Student: How does a nanobody grip a surface that mixes greasy side chains with charged and polar ones, when burying a polar group means stripping away its water? The site here spans helices, loops and strands of an ArsR family transcriptional regulator from Corynebacterium.

The target is: MRSSLVVSECDNAPLQRLKATQLFKTLSDPTRLQILYILAQNQGTNICAIELSDALKVSPPTVTHHMKKLMDTNLVTRHKTGKWAYYKLVPDTFRRVHRLIDSL

The starting nanobody is: QVQLQESGGGLVQPGGSLRLSCAASGFKVIFFLMSWVRQAPGEGREWVSSISGYSGRTYYADSVKGRFTIARDNVKNTLYLLMDSLKSDDTAVYYCARGHKKYDYYKSWGQGTQVTVSS

The predicted pose of the binder on its target:
């Protein structure tokens, strides 16, 4: 595969590749993948950081770090109800990843 | 909707055994810390046992260690408490919950199941 060939198809291709690179870097962590799996398997209920901390056997600050990375790439959103914060997947972001892979 | 339904309680003589069940719906128990909590008449709620999410590590109150075993069945989405060598002090209503006392959160309490240990 020749690295320079992609330039001809899209005026904003470097920005699109940069955003895609950030998404794949975020997805390339086993802990973040497991977080996404847990969220996907339990979409009918609210899931908080303490539950993720227990499920993954990592500290709450470590969960917070991972959730920040997932939110920064819009893979996950955070919602507050009272004193508890809950997390949900963002389906549009996953559709974008799917489309990118399909276009290869 | 998260729902939890306890069953399996009853009347038993000291030294006897019981198996409590907690059927869960609305989430998959294997991913969450699950607990058994009991309440004797006139008492506050007392934490009994917990099983952590994926790892399945188990925790027990000192008063039940060696006598009680917490377990779960991923296929049936059910939490269990196997109680052996029962004592009169174990008489209580037993509840299952998603969550843990030390984080001051429990999601969904069922109606509980009565365990009575008497001679």
């Amino acid at each position: 595969m020749r690295s320079s060939l992609v330039v001809s198809e899209c005026d904003n291709a470097p920005l699109q590749r940069l955003k895609a690179t950030q998404l794949f870097k975020t997805l390339s962590d086993p802990t973040r993948l497991q977080i996404l799996y847990i969220l996907a398997q339990n979409q009918g209920t609210n899931i908080c950081a303490i539950e993720l901390s227990d499920a993954l056997k990592v500290s709450p600050p470590t969960v917070t770090h991972h959730m920040k990375k997932l939110m920064d790439t819009n893979l996950v959103t955070r919602h507050k109800t009272g004193k508890w914060a809950y997390y949900k997947l963002v389906p549009d972001t996953f559709r974008r990843v799917h489309r990118l892979i399909d276009s290869l | 909707q998260v729902q939890l339904q306890e069953s399996g309680g009853g009347l038993v003589q000291p030294g006897g055994s019981l198996r409590l069940s907690c059927a869960a719906s609305g989430f998959k128990v294997i991913f969450f810390l699950m607990s058994w909590v009991r309440q004797a008449p006139g008492e506050g709620r007392e934490w009994v046992s917990s099983i952590s999410g994926y790892s399945g590590r188990t925790y027990y109150a000192d008063s039940v260690k060696g006598r009680f075993t917490i377990a779960r069945d991923n296929v049936k989405n059910t939490l269990y408490l196997l109680m052996d060598s029962l004592k009169s002090d174990d008489t209580a209503v037993y509840y299952c919950a998603r969550g843990h006392k030390k984080y001051d959160y429990y999601k969904s309490w069922g109606q509980g199941t009565q365990v009575t240990v008497s001679s």

Tutor: We can compare variants, each against the working design, the best so far. All structures and binding changes here are computed by a model, not measured. Numbering runs sequentially along each chain, without an antibody scheme.

Student: What does F32H do in the binder's CDR1?

Tutor: F32 rests against target N42, I47 and E51. With histidine, predicted affinity falls sharply. No reliable pose emerges, but the smaller, more polar ring probably covers I47 poorly.

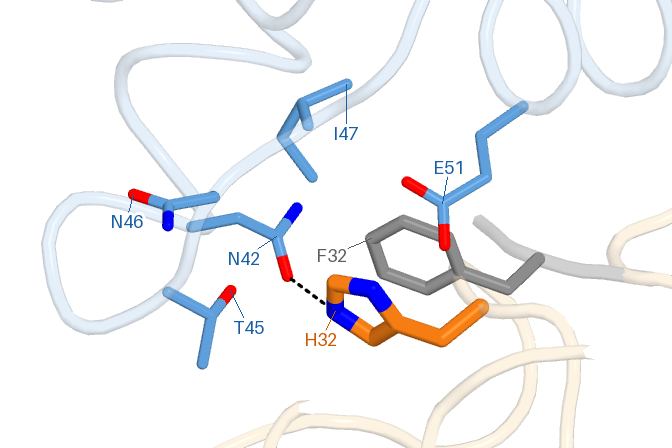
F32H near target N42, I47 and E51, with the old side chain gray, the new one orange and target residues blue. Each close-up shows one of several predicted models, with close polar atoms joined by dashes; the text counts only contacts that most of the models share.

Student: And F27D together with Y54F?

Tutor: F27 grazes target N42 and T45, while Y54, in CDR2, hydrogen-bonds to Q34 and lies against Q34 and I38. The pair is expected to hurt badly. Without a dependable pose, the added charge and the missing hydroxyl both remain suspects.

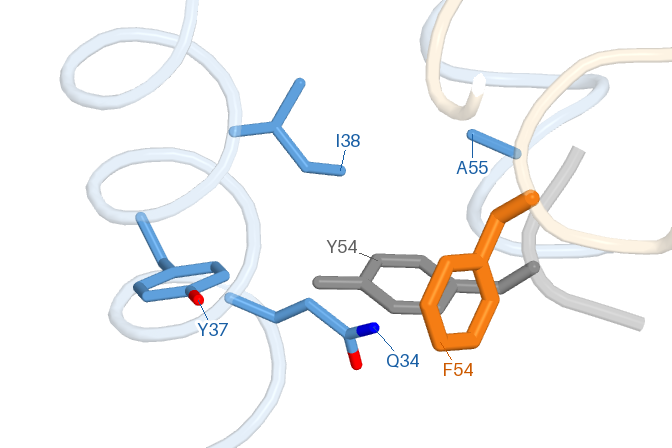
Y54F beside target Q34, Y37, I38 and A55.

Student: What about R98F in CDR3?

Tutor: R98 forms a salt bridge with target E51 and hydrogen-bonds to T45 and the N46 backbone. This variant is expected to be a far weaker binder. Its placement is uncertain, but phenylalanine can make none of those bonds, which likely explains the loss.

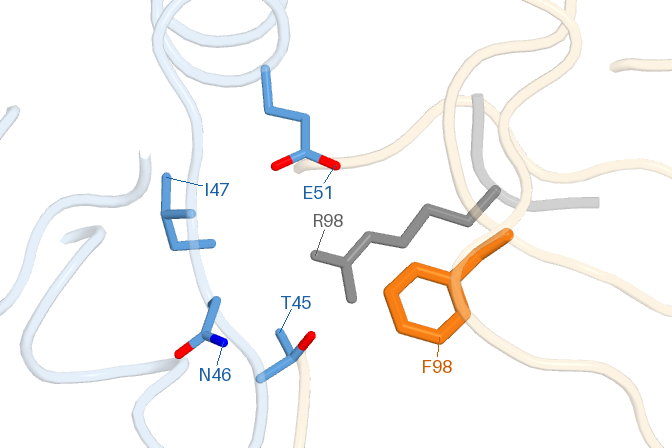
R98F beside target T45, N46, I47 and E51.

Student: G53H adds a side chain in CDR2. What follows?

Tutor: The G53 backbone hydrogen-bonds to target D54. Predicted affinity falls with histidine. The model settles on no clear arrangement; perhaps this close approach needs glycine's smallness or flexibility.

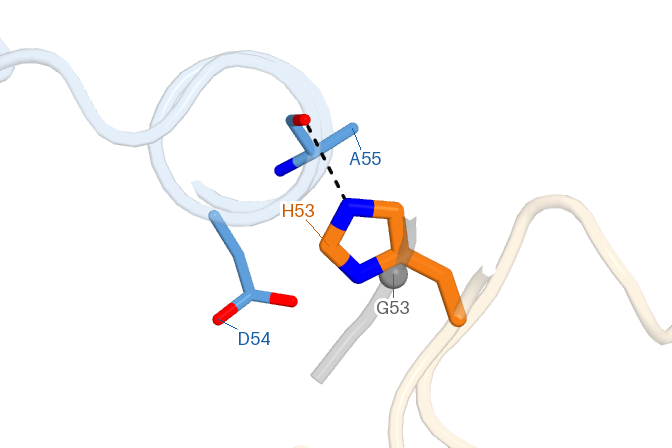
G53H next to target D54 and A55.

Student: How does S55I fare?

Tutor: S55 sits against target K57. Isoleucine is expected to hurt greatly. There is no trustworthy pose, though a branched, greasy group may fit poorly beside that lysine.

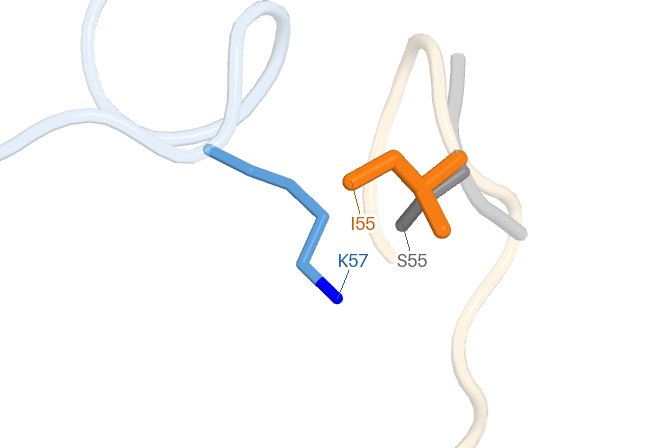
S55I laid onto the earlier design's pose, beside target K57.

Student: What happens with Y54L?

Tutor: Y54 touches target I38 and Q34, hydrogen-bonding to the latter. Predicted affinity rises, and Y54L enters the working design. Leucine contacts Q34 and A55, and binder S52 gains a hydrogen bond to target D54. A more compact nonpolar side chain may let the loop settle better against the helix.

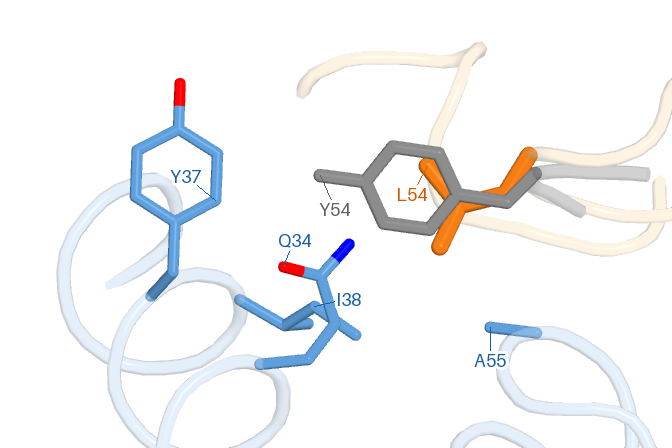
Y54L among target Q34, Y37, I38 and A55.

Student: And L33A with R57D?

Tutor: L33 leans on target D54. Binder R57, near the like-charged target K57 in the starting design, has no steady contact. Together the changes are expected to help, and both are kept. A33 only brushes D54, while D57 forms a salt bridge with K57. Binder Y103 now touches and hydrogen-bonds to D54, and binder Y105 gains packing against I50. Reversing the charge plausibly helps, and alanine may free space around D54, but neither change is tested alone.

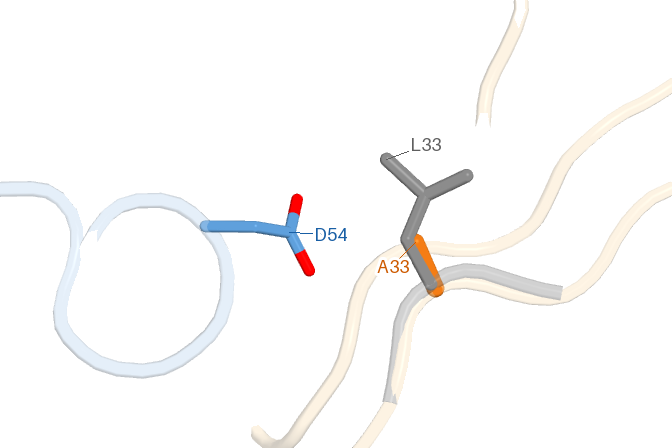
L33A beside target D54.

Student: Back at position 32, what does F32S do?

Tutor: The phenylalanine still covers target N42, I47 and E51. Predicted affinity falls steeply with serine, and no convincing pose remains. Taken with histidine, this suggests the spot needs a large nonpolar surface.

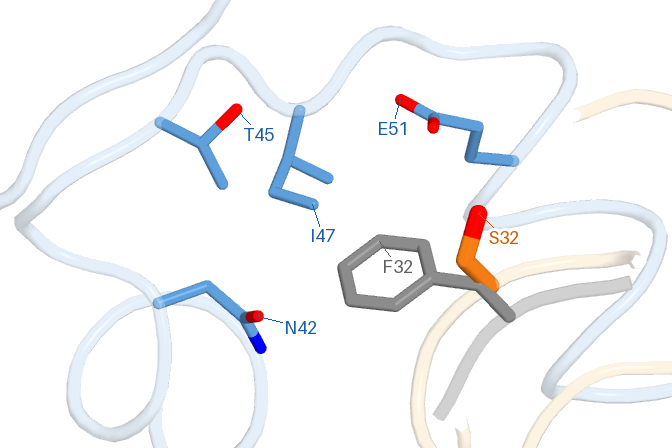
F32S near target N42, T45, I47 and E51.

Student: Suppose R98N comes with Y105I?

Tutor: R98 bonds to target T45, N46 and E51, and Y105 lies across I50, E51 and W84. The result is expected to be a much weaker binder. Its geometry is unresolved. Asparagine lacks arginine's reach and charge, and isoleucine lacks tyrosine's broad face, so either could contribute.

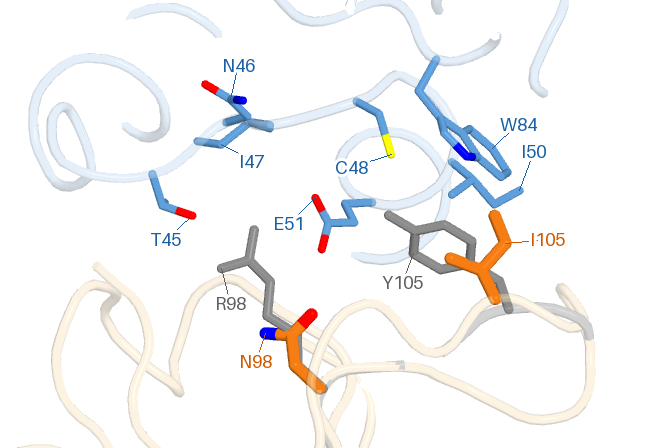
R98N and Y105I laid onto the earlier design's pose, near target N46, I50, E51 and W84.

Student: What of G53R plus K107N?

Tutor: G53 bonds through its backbone to target D54, while K107 pairs with E51 and hydrogen-bonds to the N46 backbone. These changes are expected to hurt severely, and they leave no credible pose. Crowding at position 53 would fit the histidine result, but asparagine's share is unknown.

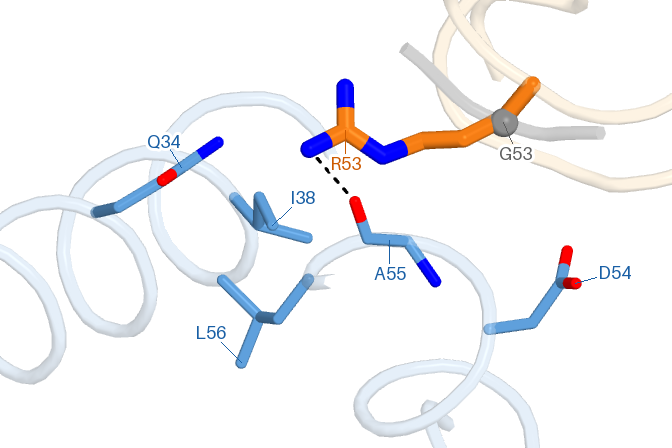
G53R among target Q34, I38, D54, A55 and L56.

Student: S52N swaps one polar residue for another. How does it compare?

Tutor: S52 hydrogen-bonds to target D54. With asparagine, predicted affinity falls. N52 still touches D54 but loses the bond, and binder Y103 loses its own bond to D54. The longer side chain probably disturbs the arrangement around that carboxylate.

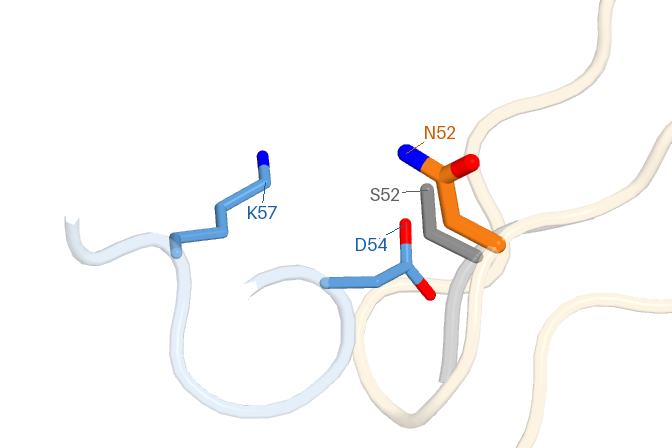
S52N beside target D54 and K57.

Student: And G26N with F27S?

Tutor: G26 skims target G44 and T45, and F27 now rests on T45. This variant is expected to be a weaker binder. The new residues touch the same partners, so the contacts do not explain why.

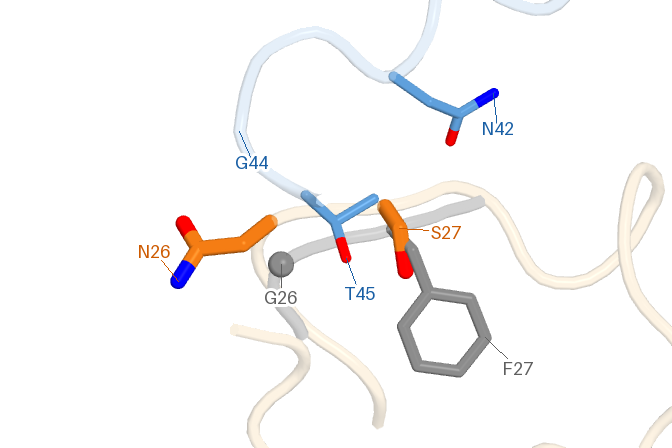
G26N and F27S near target N42, G44 and T45.

Student: What does L54H do?

Tutor: In the working design, L54 sits against target A55. Histidine is expected to hurt. It keeps that contact, so the cause is unclear, although a polar ring may suit alanine's methyl group less than leucine does.

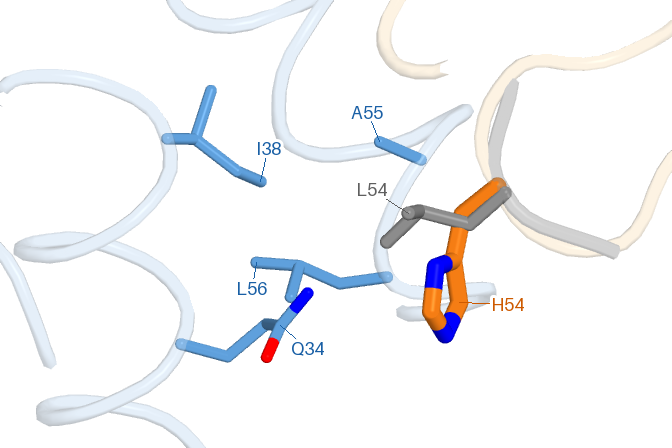
L54H among target Q34, I38, A55 and L56.

Student: How about F27M with F31R?

Tutor: F27 contacts target T45, and F31 nestles against Y37, I38 and Q41. Predicted affinity falls a long way, with no well-defined pose. Putting a charge on that largely nonpolar patch could be costly, but methionine's effect cannot be separated out.

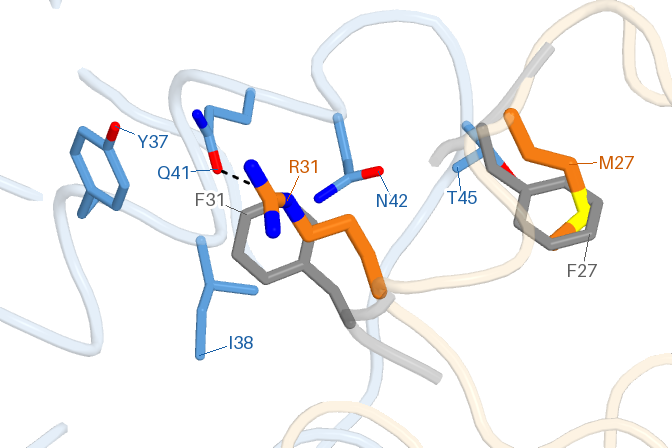
F27M and F31R near target Y37, I38, Q41, N42 and T45.

Student: What happens with K107H?

Tutor: K107 has a salt bridge to target E51 and a hydrogen bond to the N46 backbone. The variant is expected to be a stronger binder and becomes the working design. H107 makes only light contact with T45, N46, E51 and Y86, but binder Y105 gains a hydrogen bond to target Y86. That bond may outweigh the losses, especially as binder R98 already pairs with E51.

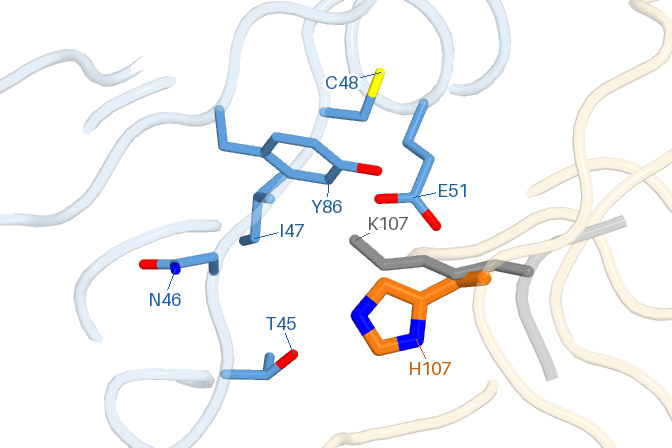
K107H near target T45, N46, E51 and Y86.

Student: And S55P?

Tutor: S55 now only grazes target K57. Predicted affinity falls with proline. P55 presses against K57, but binder S52 loses its bond to D54 and binder L54 its contact with A55. The rigid ring probably reshapes the loop at its neighbours' expense.

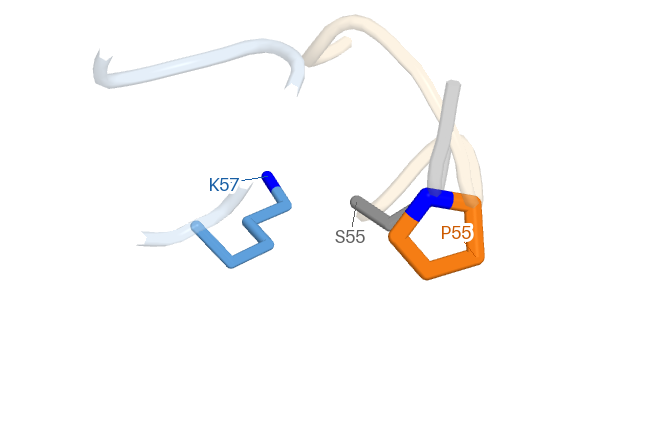
S55P beside target K57.

Student: What does K28P do?

Tutor: K28 hydrogen-bonds to target Q41 and, through its backbone, to N42. Proline is expected to hurt a great deal. It scarcely reaches either residue, and binder Y105 loses its bond to Y86. Proline has neither a side-chain donor nor a backbone NH, which likely accounts for the local losses.

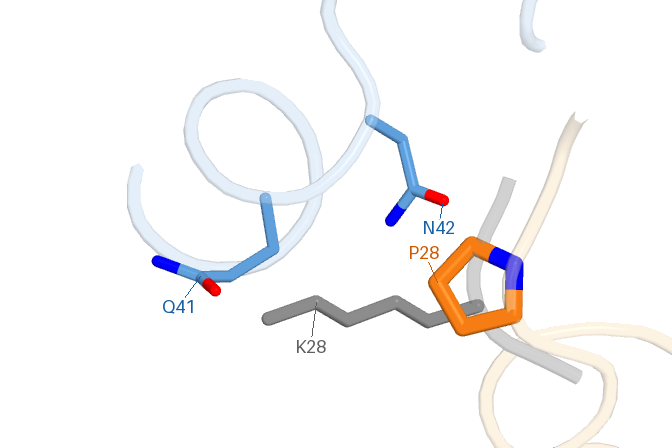
K28P beside target Q41 and N42.

Student: Which design comes out best overall?

Tutor: The one carrying L33A, Y54L, R57D and K107H. It is expected to be a far stronger binder than the start, and its interface is modelled with confidence.

Its sequence is: QVQLQESGGGLVQPGGSLRLSCAASGFKVIFFAMSWVRQAPGEGREWVSSISGLSGDTYYADSVKGRFTIARDNVKNTLYLLMDSLKSDDTAVYYCARGHKKYDYYHSWGQGTQVTVSS

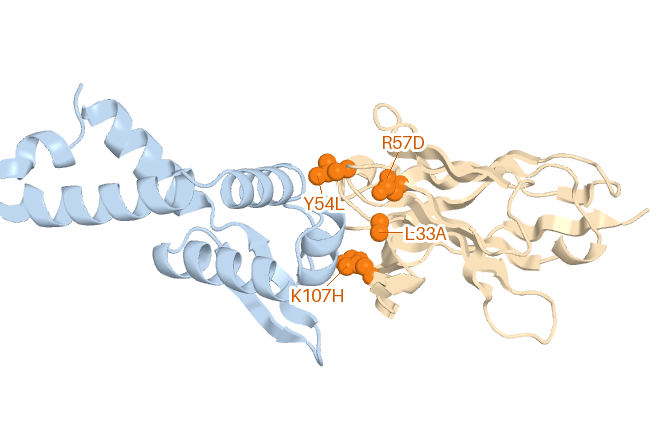
The final complex, with the target pale blue, the binder pale orange and side chains that differ from the start as orange spheres.

Student: So what does this target want from a binder?

Tutor: In CDR1, the predictions favor large nonpolar rings, F31 on target Y37 and I38 and F32 on I47, with K28 hydrogen-bonding to Q41 and N42.

In CDR2, they favor small S52 and G53 bonding to target D54, nonpolar L54 against A55, and serine at 55. An acidic D57 facing target K57 is favored in combination with a small A33 in CDR1.

In CDR3, they favor the long, charged R98 reaching target T45, N46 and E51, and histidine over lysine at 107. Tyrosines at 103 and 105 cover target I50 while bonding to D54 and Y86 respectively.

The predictions argue against smaller polar residues at binder position 32, extra bulk at 52, 53 or 55, histidine at 54, proline at 28 or 55, and giving up R98. Replacing F27, F31 or Y105 also looks risky, though that evidence comes only from paired changes.